# Mutating a nanobody against a DUF600 family protein

A tryptophan, with its broad aromatic ring, sits beside a glutamate in a loop of the target, a DUF600 family protein from Bacillales. The binder is a nanobody, numbered sequentially along its chain, with three variable loops, CDR1 to CDR3.

Target sequence: MSFENELNELYKQIAQQVNDLIPIEWSDFYFNGEVKDKEGGVFFFFTPIGSNEPVYSHDIPDIYSIDESVYDEEIHKLFELTVKLQQVFIDNDQEPWFSVTLLLNALGKLNVHFDYSNWHDSEFGPAARIEYFEYKYVSQNKEQLDLDLIERMKKFEEK

Starting nanobody: EVQLVESGGGLVQAGGSLRLFCAASGFTISKYAMAWLRQAPGKRREWVALISRLGETAYADSVKDRFTISRDNAKNTVSLQMNSLKPEDTAIYFCARVDFLEGQLWGQGTQVTVSS

The two are predicted to dock like this:
Amino acid sequence: MSFENELNELYKQIAQQVNDLIPIEWSDFYFNGEVKDKEGGVFFFFTPIGSNEPVYSHDIPDIYSIDESVYDEEIHKLFELTVKLQQVFIDNDQEPWFSVTLLLNALGKLNVHFDYSNWHDSEFGPAARIEYFEYKYVSQNKEQLDLDLIERMKKFEEK
Amino acid sequence: EVQLVESGGGLVQAGGSLRLFCAASGFTISKYAMAWLRQAPGKRREWVALISRLGETAYADSVKDRFTISRDNAKNTVSLQMNSLKPEDTAIYFCARVDFLEGQLWGQGTQVTVSS
Repeated sequence: MSFENELNELYKQIAQQVNDLIPIEWSDFYFNGEVKDKEGGVFFFFTPIGSNEPVYSHDIPDIYSIDESVYDEEIHKLFELTVKLQQVFIDNDQEPWFSVTLLLNALGKLNVHFDYSNWHDSEFGPAARIEYFEYKYVSQNKEQLDLDLIERMKKFEEK
Repeated sequence: EVQLVESGGGLVQAGGSLRLFCAASGFTISKYAMAWLRQAPGKRREWVALISRLGETAYADSVKDRFTISRDNAKNTVSLQMNSLKPEDTAIYFCARVDFLEGQLWGQGTQVTVSS
């Protein structure tokens, strides 16, 4: 299987797993996975059909009354797929990224981005990185975000 | 053979109404989200309306409260009621079957022209 075919297969598997984690009909999702030395985490946002308000993945058990231990197991499966995706890069002599972003819209259009910045060793922890992700891809109303933090993160990314 | 055939387009005065129809053959729409897209001259194809398998709907901001998408799974059809039409709504309108893994299947389109 070619490098591109292996990537496309894993993109489909990740998208299917995100879909399976969302308990209602959705119009968009915004997925992010971080991997360093086979450790890290995943999160996503999704927009319910007919809504302009994104829902954060880790709020799903509370909002929809889903058993947290069952949900966390399914989130772990999503993380395992993300690790496999990075491993395909490593197995093909490609530089491993720190994070991958999958954006899927209502029309089934998929956009994929890779981030090679050294966020792991930066001053910007997981909560800051989630807010930066919201700024870049998710939020329609940027006034609710910490704009000073975001400007510092932009400058870090530009290095 | 999997097909989507749009109809009901035409010339209409600004402020008027028009109803588009989409007939599916070769598959059952009940298992899919369905959508309407449009393409104006010299512009990219843009999303207009979406209806989920379960009947939940979403609309582009430019058509919200003027257009209504509906589905009839028994007749294997999708329709788009367009009210308060504006010259900006002039486009070829396409019906689409949406699969988030495989993308879109869409028909030949039907022309809607809104005169001022």

All structures and binding effects here are computed, not measured. Each step mutates the parent, meaning the best design so far. The first parent is the starting nanobody, which has no reliably modelled position on the target.

## Step 1: p.Thr57Val

The p.Thr57Val variant is predicted to bind about as strongly as the parent. Valine replaces a hydroxyl with a methyl group at this CDR2 position and only grazes target Ile49 and Gly50. The unsettled parent offers no contacts for comparison, and Thr57 stays.

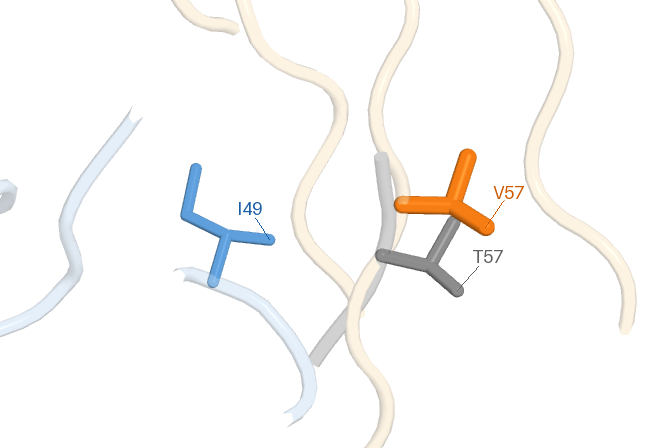
The p.Thr57Val mutation near target Ile49, with the old side chain gray, the new one orange and target residues blue. Only one of the repeated predictions is pictured each time, with dashes for its possible hydrogen bonds; the text follows the consensus of the predictions, so the two can differ.

## Step 2: p.Leu101Val

For p.Leu101Val, predicted affinity is lower than the parent's. This CDR3 side chain stays hydrophobic but becomes shorter and branches closer to the backbone. Neither design docks convincingly, so no particular contact can be blamed. Leu101 is kept.

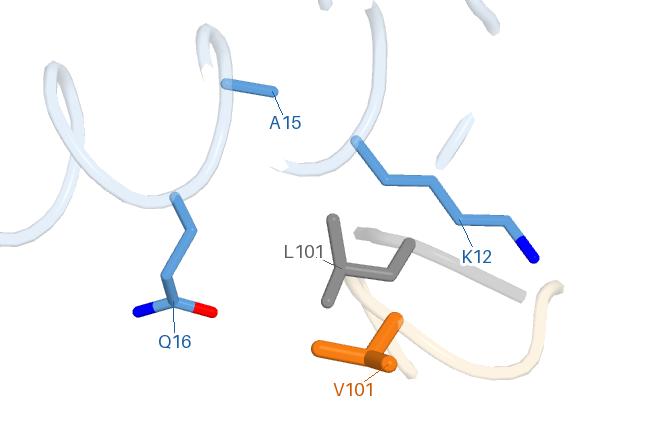
The p.Leu101Val mutation with target Lys12, Ala15 and Gln16.

## Step 3: p.Gly103Pro

The p.Gly103Pro mutation is worth a look because it impairs predicted binding. Proline may deny CDR3 a shape that flexible glycine allows, although the binding position remains too uncertain to check. Gly103 stays.

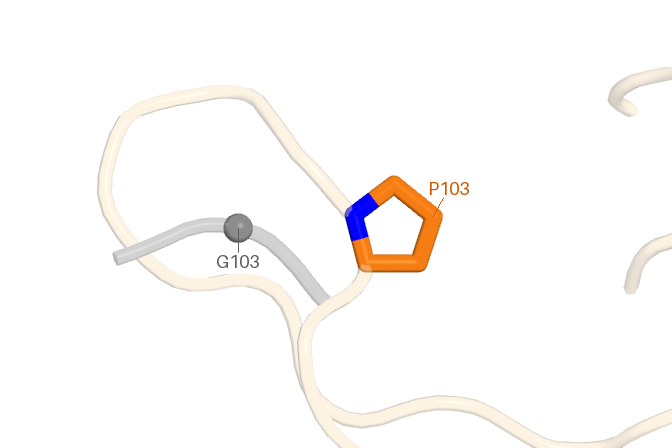
The p.Gly103Pro mutation, with the old binder laid onto the new pose and no target residue close enough to draw.

## Step 4: p.Phe100Ser

The p.Phe100Ser mutation is expected to weaken binding. It trades a large aromatic ring in CDR3 for a small polar group, plausibly removing surface that could be buried. Neither model is dependable enough to show where, and Phe100 is retained.

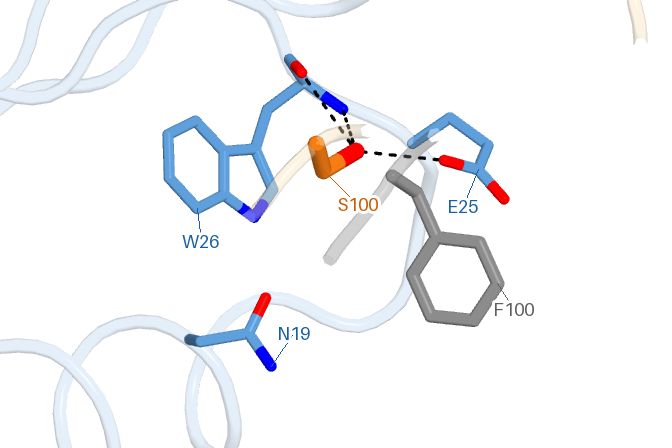
The p.Phe100Ser mutation with target Asn19, Glu25 and Trp26, the old binder laid onto the new pose.

## Step 5: p.Val98Lys

Against the parent, the p.Val98Lys variant loses on predicted affinity. A long, charged side chain replaces a compact hydrophobic one near the start of CDR3. Burying that charge could be costly, but there is still no trustworthy interface to inspect. Val98 stays.

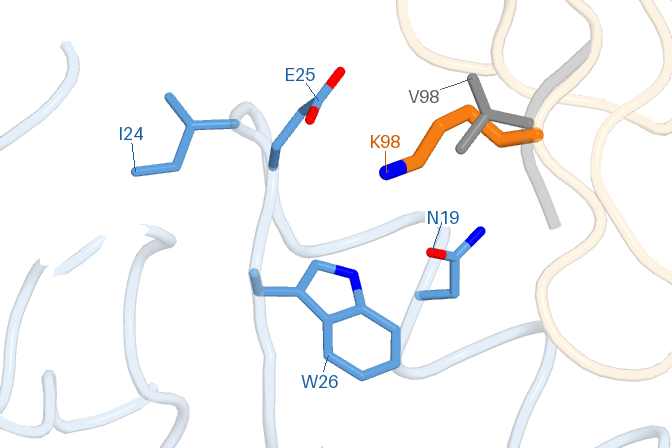
The p.Val98Lys mutation with target Asn19, Ile24, Glu25 and Trp26, the old binder laid onto the new pose.

## Step 6: p.Ala33Ile + p.Ser52Gly

With p.Ala33Ile + p.Ser52Gly, predicted affinity is gained, and the nanobody now settles into a defined position. Ile33 in CDR1 rests against target Glu25 and Ile49, while Gly52 in CDR2 just brushes the same residues.

Isoleucine offers more hydrocarbon surface than alanine, which suits target Ile49, and losing the serine side chain may make room for it. The mutations are not tested separately, so neither can take the credit alone. Both enter the new parent.

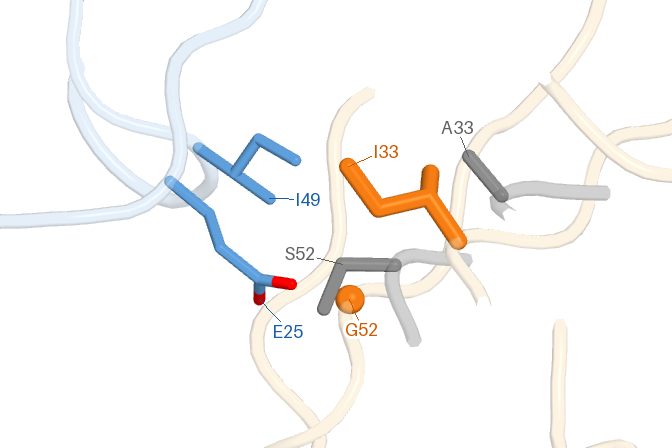
The p.Ala33Ile + p.Ser52Gly mutations with target Glu25 and Ile49.

## Step 7: p.Ala58Ser

The p.Ala58Ser variant is predicted to bind more strongly. Ala58 in CDR2 makes only glancing contact with target Ile49, whereas serine hydrogen-bonds to the backbone of target Gly50. Binder Leu50 also comes to lie against target Ser27.

A target glycine has no side chain to shield its backbone, so a small hydroxyl-bearing residue is a natural partner. The new bond likely helps secure CDR2, and Ser58 is carried forward.

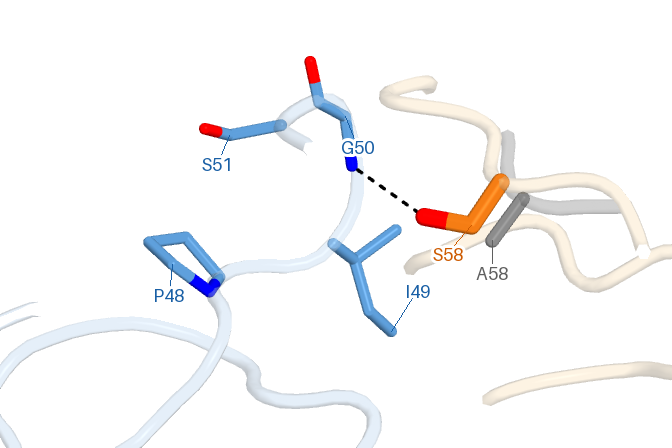
The p.Ala58Ser mutation with target Pro48, Ile49, Gly50 and Ser51.

## Step 8: p.Asp99Thr + p.Gln104Tyr

For the CDR3 pair p.Asp99Thr + p.Gln104Tyr, predicted affinity is lower. Asp99 skims target Ala106 and Leu107, while Thr99 makes no lasting contact. Binder Gln104 rests on target Leu107 and hydrogen-bonds to its backbone. Tyrosine keeps both interactions and adds bonds to the backbone of target Ala106 and Gly108.

Elsewhere, binder Leu50 gains contact with target Ala106, and binder Leu101 with target Ala15. However, binder Val98 loses its packing against target Ala106 and Leu107, and binder Phe100 loses its packing against Ala106. These losses may outweigh the new hydrogen bonds, though neither mutation can be singled out. Both are dropped.

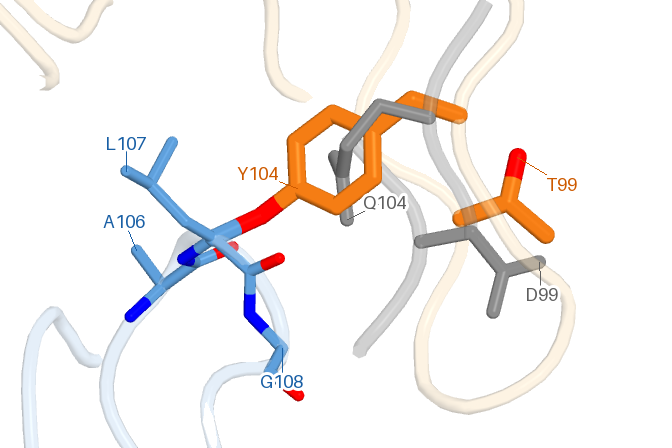
The p.Asp99Thr + p.Gln104Tyr mutations with target Ala106, Leu107 and Gly108.

## Step 9: p.Thr57Ser

The p.Thr57Ser mutation deserves a look because it improves predicted binding. Threonine and serine make the same backbone-to-backbone hydrogen bond with target Gly50, so the local contact does not explain the gain.

The interface changes in CDR3, where binder Phe100 gains a backbone-to-backbone bond with target Ala106 and binder Val98 stops packing against that alanine. Removing a methyl group may let the nanobody seat itself a little differently. Ser57 joins the parent.

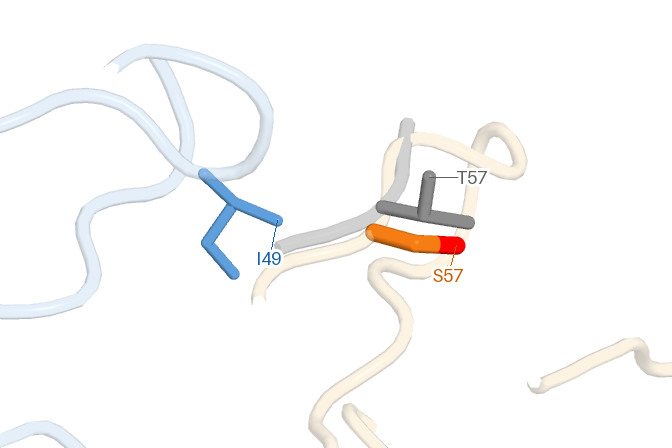
The p.Thr57Ser mutation with target Ile49.

## Step 10: p.Leu50Gln

The p.Leu50Gln mutation is expected to weaken binding greatly. Binder Leu50 in CDR2 lies against target Ser27 and Leu107, and with glutamine the model no longer finds a reliable binding position. Leucine against leucine is a good hydrophobic match, whereas a polar amide probably gives up water here without finding suitable partners. Leu50 stays.

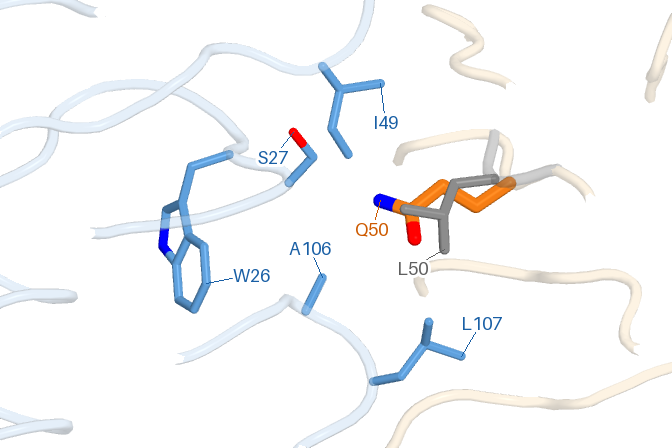
The p.Leu50Gln mutation with target Trp26, Ser27, Ile49, Ala106 and Leu107, the variant laid onto the earlier design's pose.

## Step 11: p.Val98Ala

Against the parent, the p.Val98Ala variant roughly ties on predicted affinity. Valine and alanine both sit against target Leu107, suggesting that valine's extra bulk contributes little in this setting. The parent keeps Val98.

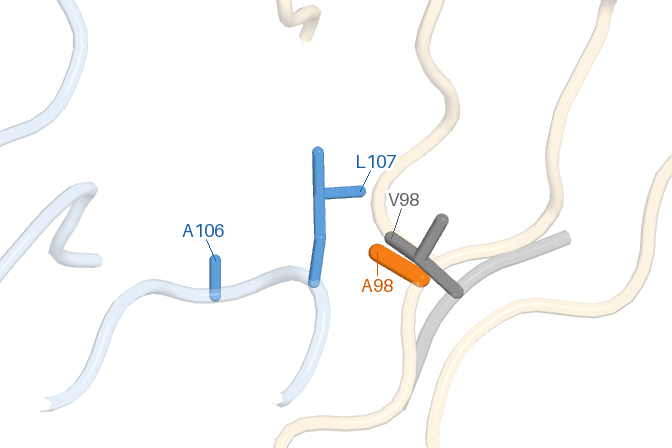
The p.Val98Ala mutation with target Ala106 and Leu107.

## Step 12: p.Gln104Pro

As a result of p.Gln104Pro, predicted affinity is gained. Proline at this binder position keeps the packing against target Leu107 but gives up glutamine's hydrogen bond to its backbone. Binder Val98 also regains contact with target Ala106.

Proline's ring may stiffen the end of CDR3 while presenting a compact nonpolar surface to the leucine. Together with step 8, this suggests that hydrogen bonds from this position are a poor guide to predicted affinity. Pro104 is carried forward.

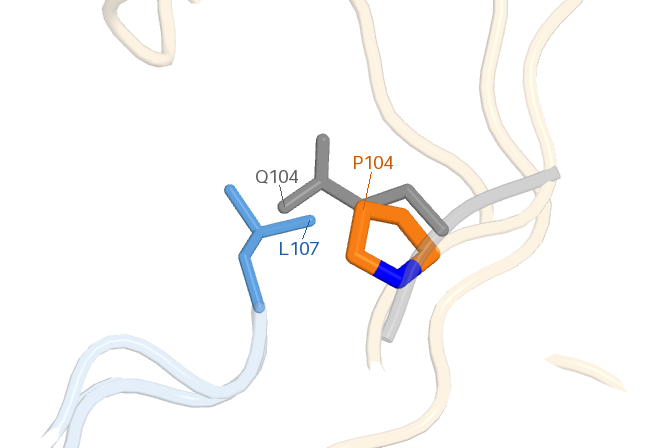
The p.Gln104Pro mutation with target Leu107.

## Step 13: p.Val98Ala

On the parent carrying Pro104, the p.Val98Ala variant is predicted to bind more strongly. Valine presses against target Ala106 and Leu107, while alanine touches them only lightly, so added contact cannot explain the gain.

The same mutation is computed to be neutral in step 11, and the two parents differ only at position 104. With proline there, a smaller residue may relieve crowding against the target loop. A neutral mutation can therefore merit another try once its surroundings change. Ala98 is adopted.

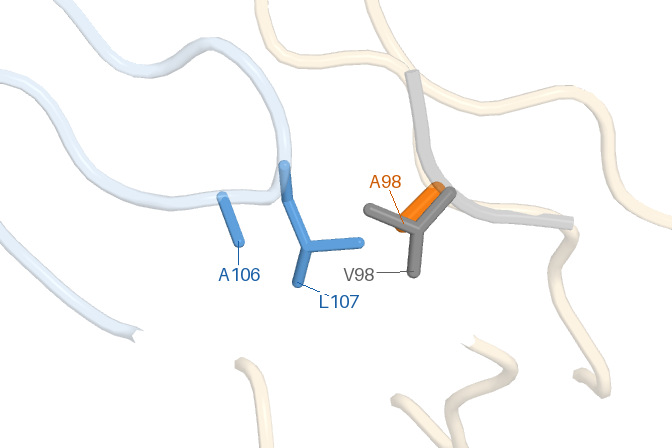
The p.Val98Ala mutation with target Ala106 and Leu107.

## Step 14: p.Phe100Met

For p.Phe100Met, predicted affinity is lower. Binder Phe100 nestles among the target's helical Ala15, Gln16 and Asn19, its strand residue Leu104, and its loop residues Trp26 and Ala106.

Methionine preserves most of this, including the backbone bond to target Ala106, but no longer packs against Ala15 or Ala106. A slim, flexible chain seems to fill the space less well than a flat ring. Phe100 stays.

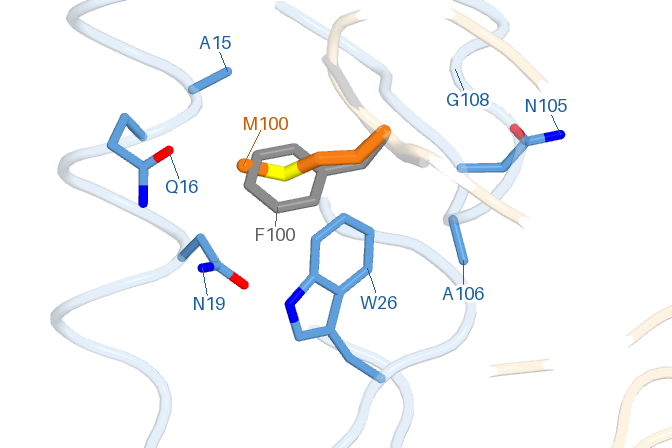
The p.Phe100Met mutation with target Ala15, Gln16, Asn19, Trp26 and Ala106.

## Step 15: p.Glu56Leu

The p.Glu56Leu mutation merits a look because it impairs predicted binding. Both side chains at this CDR2 position lie against target Ile49, and the contacts do not account for the loss. A hydrophobic neighbor evidently does not guarantee that a more hydrophobic residue will help. Glu56 is retained.

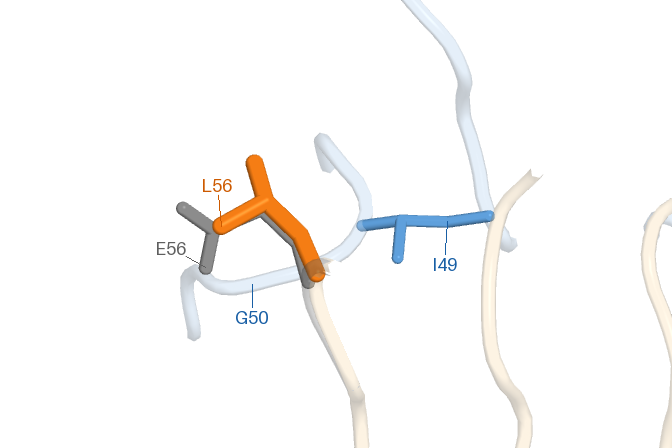
The p.Glu56Leu mutation with target Ile49 and Gly50.

## Step 16: p.Phe100Ser

On the current parent, p.Phe100Ser is expected to weaken binding greatly. The variant has no dependable placement on the target. Serine is too small to span the space between the helix, Trp26 and Leu104 of the target, so the mutation likely removes a main anchor. The direction agrees with step 4, and Phe100 stays.

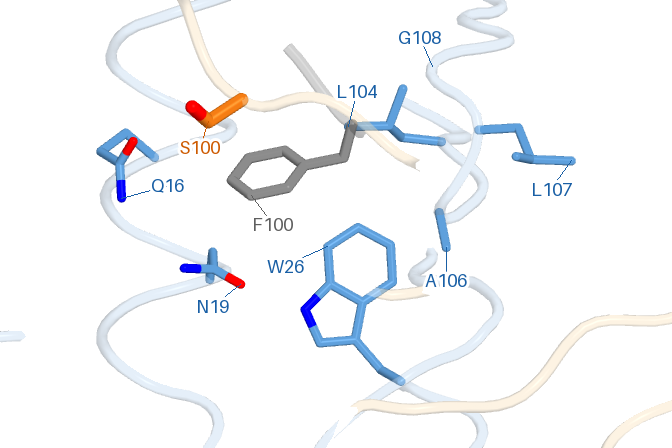
The p.Phe100Ser mutation with target Gln16, Asn19, Trp26, Leu104 and Ala106, the variant laid onto the earlier design's pose.

## Step 17: p.Phe100Val

Against the parent, the p.Phe100Val variant loses heavily on predicted affinity. Valine still meets target Trp26, Leu104 and Ala106, but loses Ala15, Gln16 and Asn19, along with the backbone bond to Ala106. Target Lys12 also loses its packing with binder Leu101 and its salt bridge with binder Glu102.

Hydrophobicity alone appears insufficient: this position seems to need enough reach to hold CDR3 against the helix. Phe100 is kept.

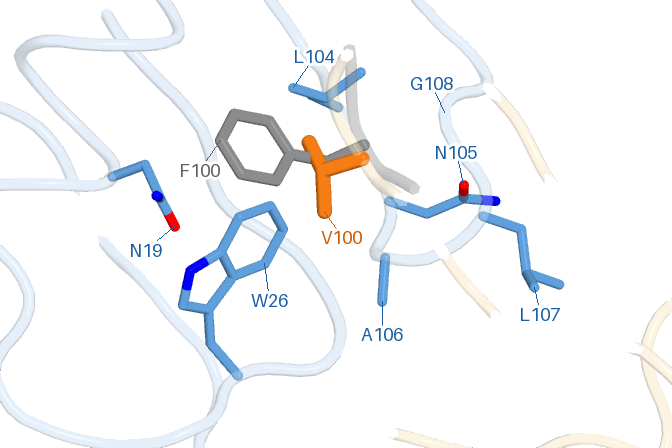
The p.Phe100Val mutation with target Asn19, Trp26, Leu104 and Ala106.

## The resulting design

The best design overall comes from step 13 and carries p.Ala33Ile + p.Ser52Gly + p.Thr57Ser + p.Ala58Ser + p.Val98Ala + p.Gln104Pro. It is predicted to bind far better than the starting nanobody, with a confidently modelled interface.

Final nanobody: EVQLVESGGGLVQAGGSLRLFCAASGFTISKYIMAWLRQAPGKRREWVALIGRLGESSYADSVKDRFTISRDNAKNTVSLQMNSLKPEDTAIYFCARADFLEGPLWGQGTQVTVSS

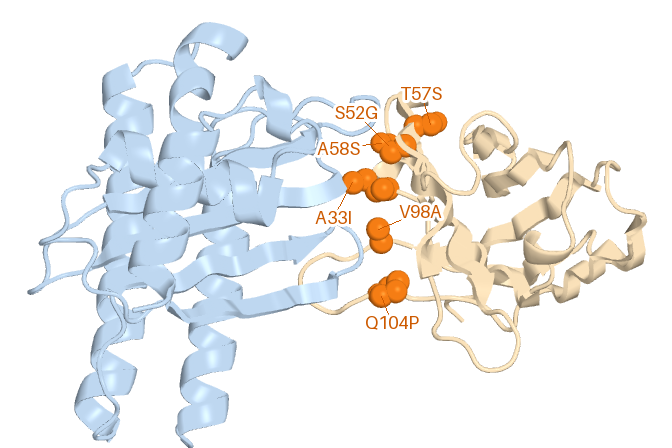
The whole final complex, with the target pale blue, the binder pale orange and side chains that differ from the start as orange spheres.

## What this target wants from a binder

The predictions favor a large aromatic anchor at binder position 100, reaching from target Trp26, Leu104 and Ala106 to the helix. Phenylalanine is predicted to outperform methionine, and to outperform valine and serine by a wide margin. Beside it, binder Leu101 and Glu102 engage target Lys12 through packing and a salt bridge.

Around target Leu107, the predictions favor a snug nonpolar surround, supplied by binder Ala35, Leu50 and Pro104 and the framework residues Leu37 and Trp47. With proline at binder position 104, alanine is preferred to valine at 98.

At target Glu25 and Ile49, the favored combination is binder Ile33 with Gly52. Binder Arg53 forms a salt bridge with Glu25, though no step tests its value. Small serines at binder positions 57 and 58 suit the backbone of target Gly50, the first bonding through its own backbone and the second through its hydroxyl.

The predictions argue against shrinking binder Phe100, replacing binder Leu50 with polar glutamine, swapping binder Glu56 for leucine, or adding hydrogen bonds at the expense of packing. More tentatively, since these were tried before the nanobody had a settled position, they also disfavor lysine at 98, valine at 101 and proline at 103.